# Redesigning a nanobody against a mycobacterial biotinyl-binding domain

The target is the biotinyl-binding domain of the biotin-dependent 3-methylcrotonyl-coenzyme A carboxylase alpha1 subunit from Mycobacterium tuberculosis.

Target sequence: HRAVGARPAEVVSPMPGSVIAVQVESGSQISAGDVVVVVEAMKMEHSLEAPVSGRVQVLVSVGDQVKVEQVLARIK

Starting nanobody, numbered sequentially along the chain: EVQLVESGGGLVQPGGSLTLSCAASGFTFSNYEMAWYRQAPGKKRELVAYIDEDGRPRYMKSVKGRFTISRDNAKNSVYLQMNSLRAEDTAVYYCAADNRETDDVYWGQGTLVTVSS

Here is the predicted structure of the unmutated complex.
């Protein structure tokens, strides 16, 4: 048995907020450390980076409201 | 008047521990999500740990396993237990409160943590 969504690579929101930027195109190749999504929370910008290199699947759009631990992108 | 007052900062050796406290007043504490942020010299303020109204914590990778956030709604307080401190943890630590329904965000004045030999 294995945990659903545990690995390898999800970009998740650390807290509830609003997506204010998507910095990569879904389907593109990205490098570890690249900013994928920017979330506004506590009236601050939180740049969320790719944890690994790979092909990104972006699951959100600018303007979306997101919940804590919501998956914003996957990297294969 | 809303107040968030951080305390517990100080000088500590690498590998040491500190507990930060944040005392809140002037709002209904149990309705607020709470967070600790930190700002090192020359760097932007960054999230350290977050705790929702129900006491469920979340940690940034840099501190996970070393820091513990908790809240005590009876005392209107949030805490950050910092263990295994490293030089890169040196920063001013800020308590923040957020009510997403009212879009109210409050900040404390900060408490300095210095990790040095």
């Amino acid at each position: 048995h294995r945990a659903v969504g545990a690995r390898p690579a999800e970009v998740v929101s650390p807290m509830p907020g609003s997506v204010i930027a998507v910095q990569v195109e879904s389907g593109s190749q990205i490098s570890a450390g690249d900013v994928v999504v920017v979330v506004e929370a506590m009236k601050m910008e939180h740049s969320l980076e790719a944890p690994v290199s790979g092909r990104v699947q972006v699951l959100v759009s600018v303007g979306d409201q997101v919940k804590v631990e919501q998956v914003l992108a996957r990297i294969k | 008047e809303v107040q968030l007052v951080e305390s517990g900062g100080g000088l500590v050796q690498p590998g040491g521990s500190l507990t930060l406290s944040c005392a809140a007043s002037g709002f209904t504490f149990s309705n607020y999500e709470m967070a600790w942020y930190r700002q090192a010299p020359g760097k932007k303020r960054e999230l350290v740990a977050y705790i929702d109204e129900d006491g469920r914590p979340r940690y940034m990778k840099s501190v996970k396993g070393r820091f513990t956030i908790s809240r005590d709604n009876a005392k209107n307080s949030v805490y950050l237990q910092m263990n295994s401190l490293r030089a890169e943890d040196t920063a001013v630590y800020y308590c923040a409160a957020d009510n997403r329904e009212t879009d109210d965000v409050y900040w404390g004045q900060g408490t300095l943590v210095t990790v040095s030999s």

Every structure here is computed, and every effect on binding reflects a model's assessment of the interface rather than a measurement.

## Trial 1: Y50Q and R100I

Combining Y50Q in CDR2 with R100I in CDR3 gives a far poorer predicted binder than the starting design. Originally, binder Y50 rests against target M15 and P16, and binder R100 also meets P16. After the substitutions, the model cannot place the nanobody reliably.

Glutamine takes an aromatic ring away from a nonpolar patch, while isoleucine replaces a long, charged side chain with a short, branched one. This trial cannot separate their effects. The starting design remains the parent, the best design so far and the basis for the next trial.

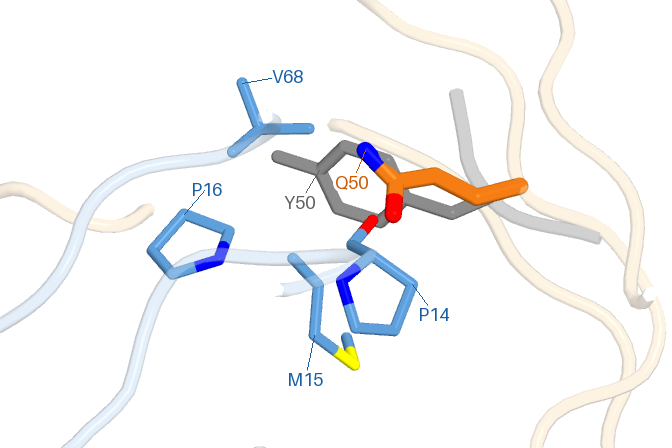
Y50Q near target P14, M15, P16 and V68, with the old side chain in gray, the new one in orange and target residues in blue. Each close-up shows one of several predicted models, with close polar atoms joined by dashes; the description keeps to bonds found in a majority of the models.

## Trial 2: E53S

E53S, in CDR2, is predicted to be harmless, ranking about level with the parent. Neither glutamate nor serine keeps a consistent contact with the target, which probably explains why losing the charge matters so little. Elsewhere, binder D103 gains a salt bridge to target K43, and binder R100 loses its contact with target P16. The substitution is not kept.

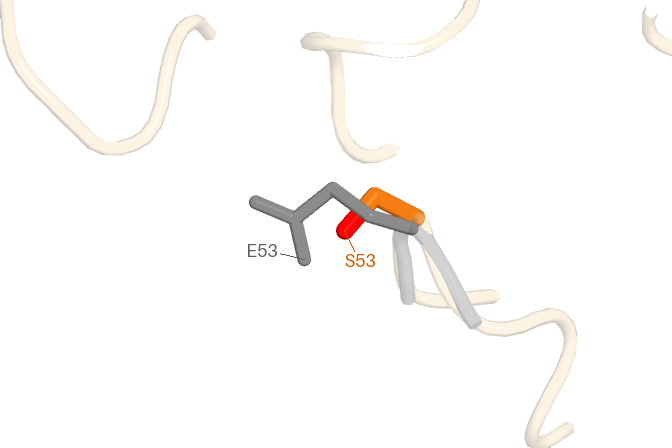
E53S on the binder, with no target residue near enough to be drawn.

## Trial 3: A96S

With A96S in CDR3, predicted affinity is essentially unchanged. The alanine only grazes target M42, whereas the serine hydrogen bonds to target Q57 with the nanobody in a different pose. That bond belongs to another arrangement of the complex, so it cannot be read as an addition to the existing interface. The parent keeps A96.

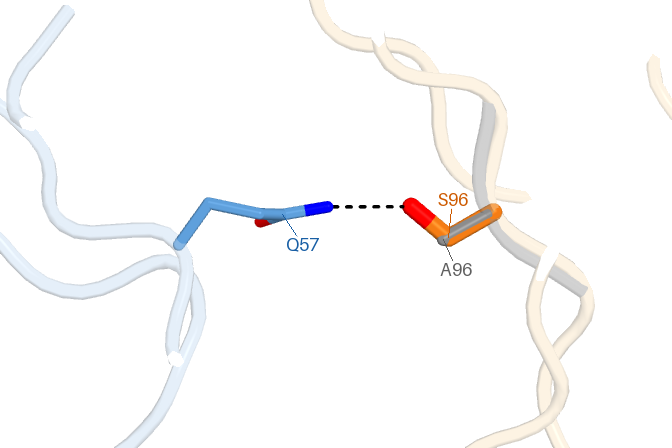
A96S and target Q57, with the old binder overlaid on the new pose.

## Trial 4: Y50M

The CDR2 substitution Y50M ranks far worse than the parent. The tyrosine lies against target M15 and P16, but with methionine no dependable complex emerges.

Methionine is hydrophobic, so nonpolar character alone seems insufficient. A flat, rigid ring often sits well against proline, and a flexible chain may be a poor replacement. The same reasoning could apply to Y50Q in trial 1. Y50 stays.

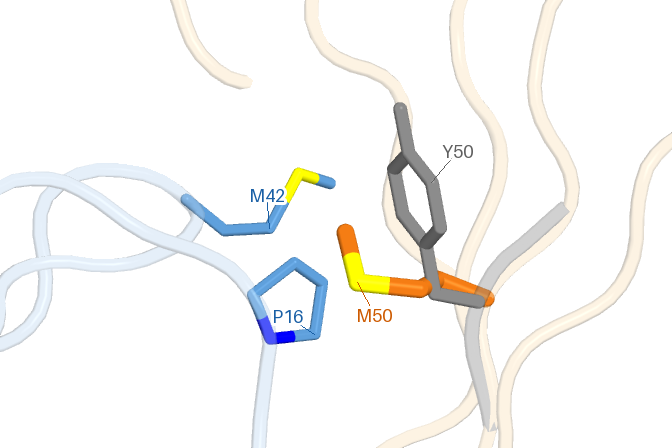
Y50M beside target P16 and M42, with the old binder superimposed on the new pose.

## Trial 5: R58Y

Predicted affinity rises with R58Y in CDR2. The arginine contacts target E69 and forms a salt bridge with it. Tyrosine gives up the charge pairing but still touches E69, and also reaches target P14 and V68.

Covering those nonpolar side chains with a broad ring appears to be worth more than the salt bridge, which must compete with water at a protein surface. The R58Y design becomes the parent.

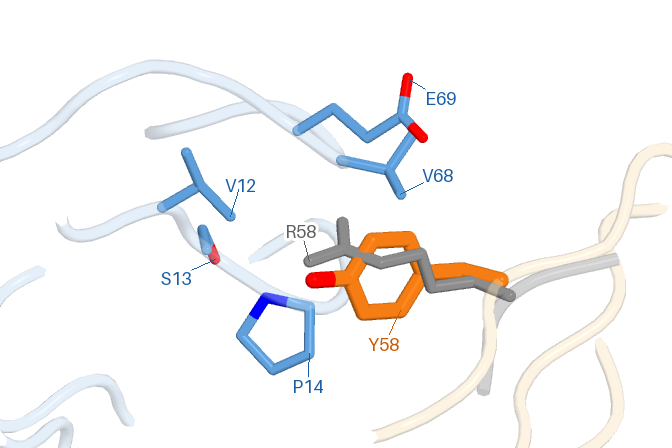
R58Y with target V12, S13, P14, V68 and E69.

## Trial 6: V105A

V105A, in CDR3, makes a poorer predicted binder. Alanine touches target M42 and K43 just as valine does, but offers less hydrocarbon surface. Other contacts disappear: binder R45 with target M44, binder L47 with target H46, and binder Y50 with target V68.

Like charges also draw together, as binder K61 meets target R7 and binder D103 approaches target E40. Valine's bulk may therefore help seat the whole nanobody, and the parent retains it.

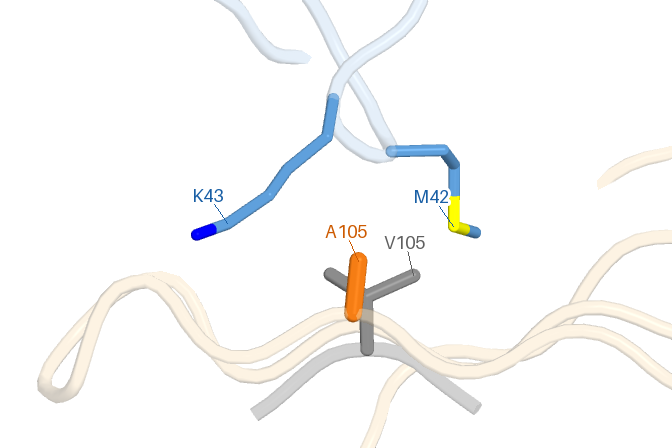
V105A next to target M42 and K43.

## Trial 7: A35F

A35F in CDR1 is predicted to be very harmful. The alanine makes only glancing contact with target M42, and with phenylalanine the model finds no convincing way to dock the binder.

A light contact can look like room to grow, but the space here is probably too small for a benzyl group. Without a trustworthy pose, crowding remains an inference. The substitution is dropped.

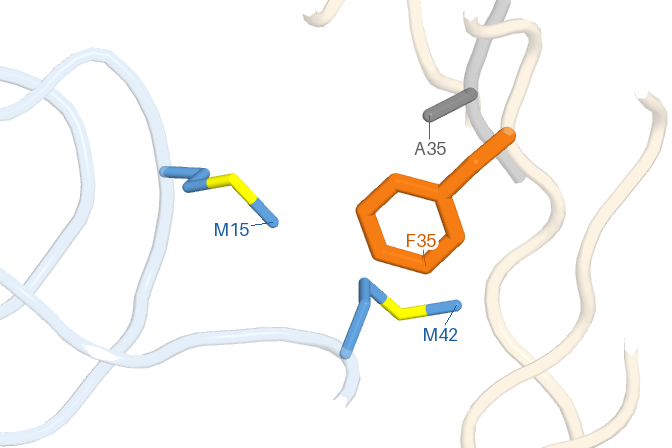
A35F alongside target M15 and M42.

## Trial 8: R100L and V105D

When R100L and V105D are made together in CDR3, predicted affinity falls sharply. In the parent, R100 brushes target P16 and V105 sits against target M42 and K43. The variant's placement is too uncertain to assign contacts.

Aspartate might seem a natural partner for target K43, but it would also put a charge against nonpolar M42. That is a plausible cause given trial 6, although neither substitution is isolated here. The pair is discarded.

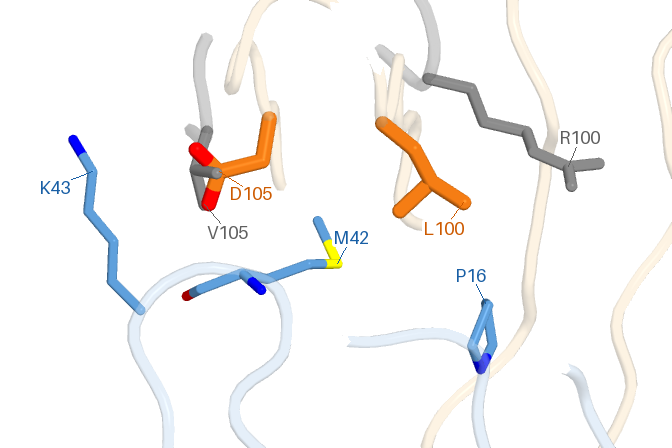
V105D and R100L with target P16, M42 and K43.

## Trial 9: Y58H

Y58H, in CDR2, ranks worse than the parent. Tyrosine spans target P14, V68 and E69. Histidine keeps V68 and hydrogen bonds to E69, but no longer covers P14. Binder L47 also loses target H46, while binder D103 gains a salt bridge to target K43.

As with arginine, a polar link to E69 does not seem to make up for reduced nonpolar coverage. Y58 is retained.

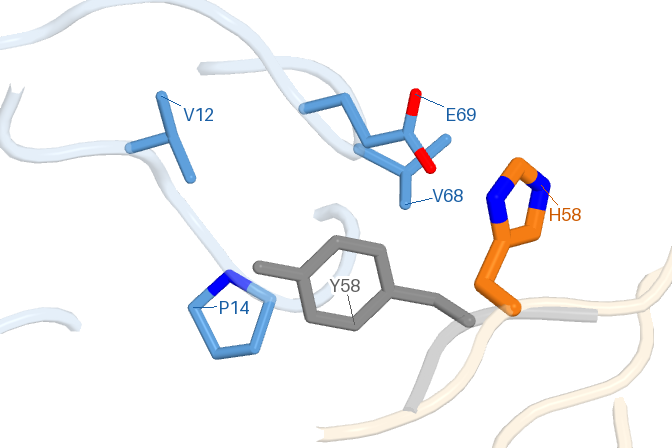
Y58H among target V12, P14, V68 and E69.

## Trial 10: D98E

The CDR3 substitution D98E yields a better predicted binder. Aspartate already lies against target M42. Glutamate preserves that contact and adds a hydrogen bond to the M42 backbone.

The charge is the same, so the likely difference is reach: an extra methylene lets the carboxylate meet the main chain. D98E joins R58Y in the parent.

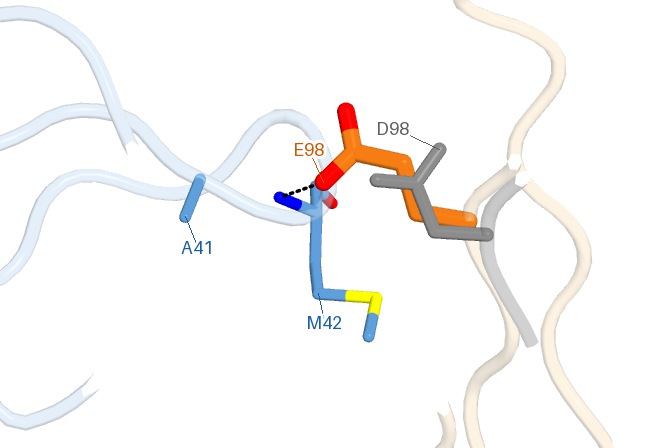
D98E beside target A41 and M42.

## Trial 11: E33D

With E33D in CDR1, predicted affinity falls. Glutamate rests against target P16, whereas the shorter aspartate only skims P16 and M42. Binder M60 also loses target P14, and binder R100 loses target P16.

Length again seems to matter at constant charge, perhaps because glutamate's extra carbon supplies surface for the proline to lean on. The parent keeps E33.

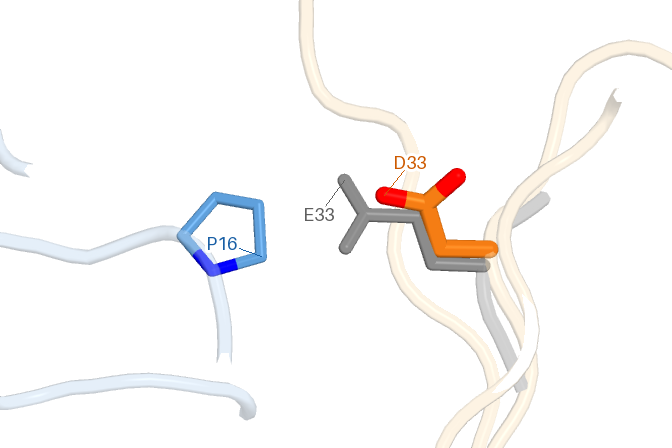
E33D near target P16.

## Trial 12: E101A and V105A

Pairing E101A with V105A, both in CDR3, is predicted to be harmful. Binder position 101 has no persistent target contact before or after. At 105, alanine holds on to target M42 but loses K43, and binder R45 again parts from target M44.

New contacts do not compensate: binder R56 forms a salt bridge with target E69, binder Y58 reaches target V12, and binder A96 meets target M42. V105A ranks worse alone in trial 6, making it the likelier cause, though the effect of E101A is unknown. Neither is kept.

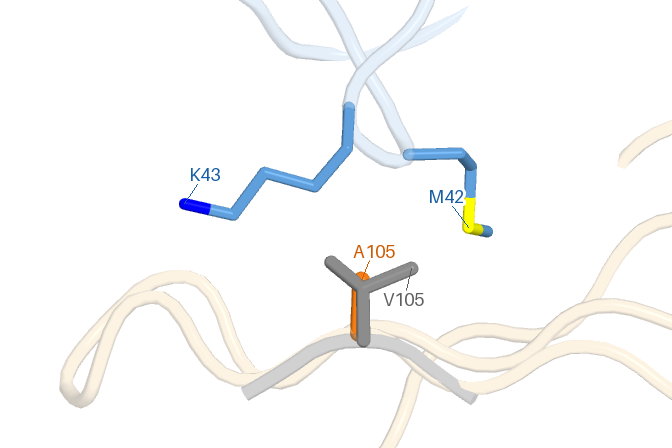
V105A with target M42 and K43.

## Trial 13: D52G and R100L

D52G in CDR2 and R100L in CDR3 together rank slightly better than the parent. Leucine maintains arginine's contact with target P16, offering a nonpolar partner for the proline ring. Neither aspartate nor glycine at 52 steadily engages the target. Nearby, binder R56 gains a contact with target V68 and a salt bridge to target E69, while binder E33 loosens from P16.

Removing D52 might free R56 to face the target, but the small gain cannot be assigned to either substitution. Both enter the parent. Leucine's acceptability here also points toward V105D as the main problem in trial 8.

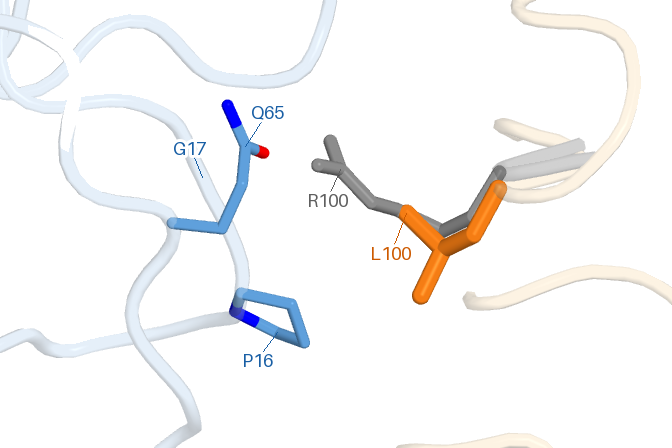
R100L near target P16, G17 and Q65.

## Trial 14: E33M and E98Y

E33M in CDR1 plus E98Y in CDR3 produces a far poorer predicted binder. Position 33 stays marginal, with glutamate grazing target P16 and M42 and methionine grazing M15 and P16. Tyrosine at 98 still touches target M42, but the backbone hydrogen bond is gone.

Binder Y50 shifts off target P16 and V68 to contact P14 and hydrogen bond to its backbone. Binder R56 loses target V68, and binder A35 gains target M42. The lost bond at 98 and the displaced Y50 may both contribute, but the substitutions are not tested separately. Neither is carried forward.

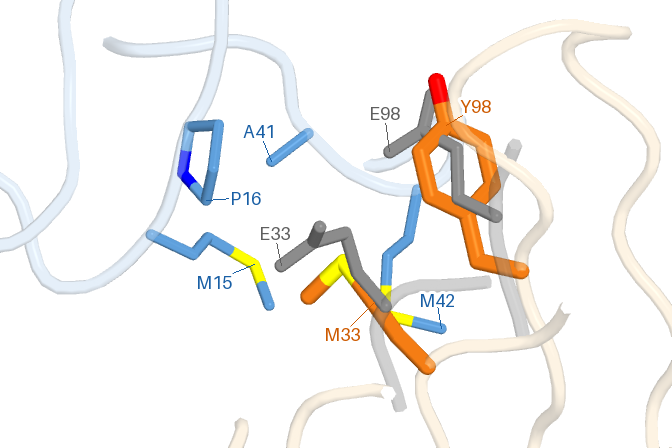
E98Y and E33M with target M15, P16, A41 and M42.

## The final design

The best design comes from trial 13 and carries D52G, R58Y, D98E and R100L. It ranks far better than the starting nanobody, and its interface is predicted with confidence.

Final sequence: EVQLVESGGGLVQPGGSLTLSCAASGFTFSNYEMAWYRQAPGKKRELVAYIGEDGRPYYMKSVKGRFTISRDNAKNSVYLQMNSLRAEDTAVYYCAAENLETDDVYWGQGTLVTVSS

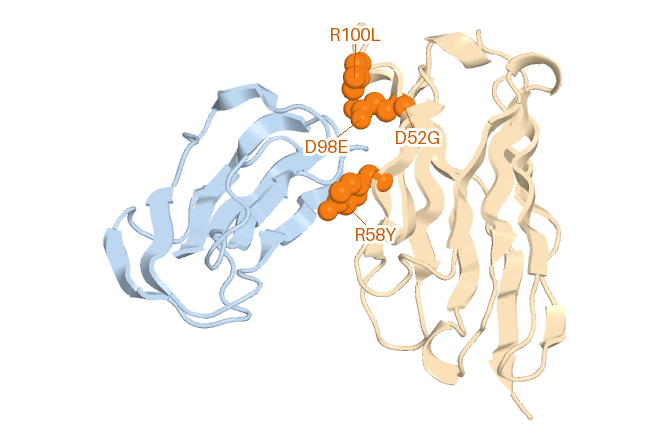
The final complex, with the target in pale blue, the binder in pale orange and side chains that differ from the start as orange spheres.

## What this target wants from a binder

The predictions favor aromatic coverage of the target loops bearing P14, M15, P16, V68 and E69. Binder Y50 and Y58 supply it, supported by L47, M60 and L100, while R56 pairs with target E69.

Around target M42, K43, M44 and H46, they favor valine's nonpolar bulk at binder position 105 and a glutamate at 98 that reaches the M42 backbone. Binder framework residues Y37, R45 and W107 all meet target M44, and Y37 hydrogen bonds to target H46, though no trial tests them.

On the binder, the predictions argue against removing the ring at 50, placing a large ring at 35, shortening E33, and shrinking or probably charging V105. At 58, they favor tyrosine's broad coverage over a salt bridge or hydrogen bond gained at its expense.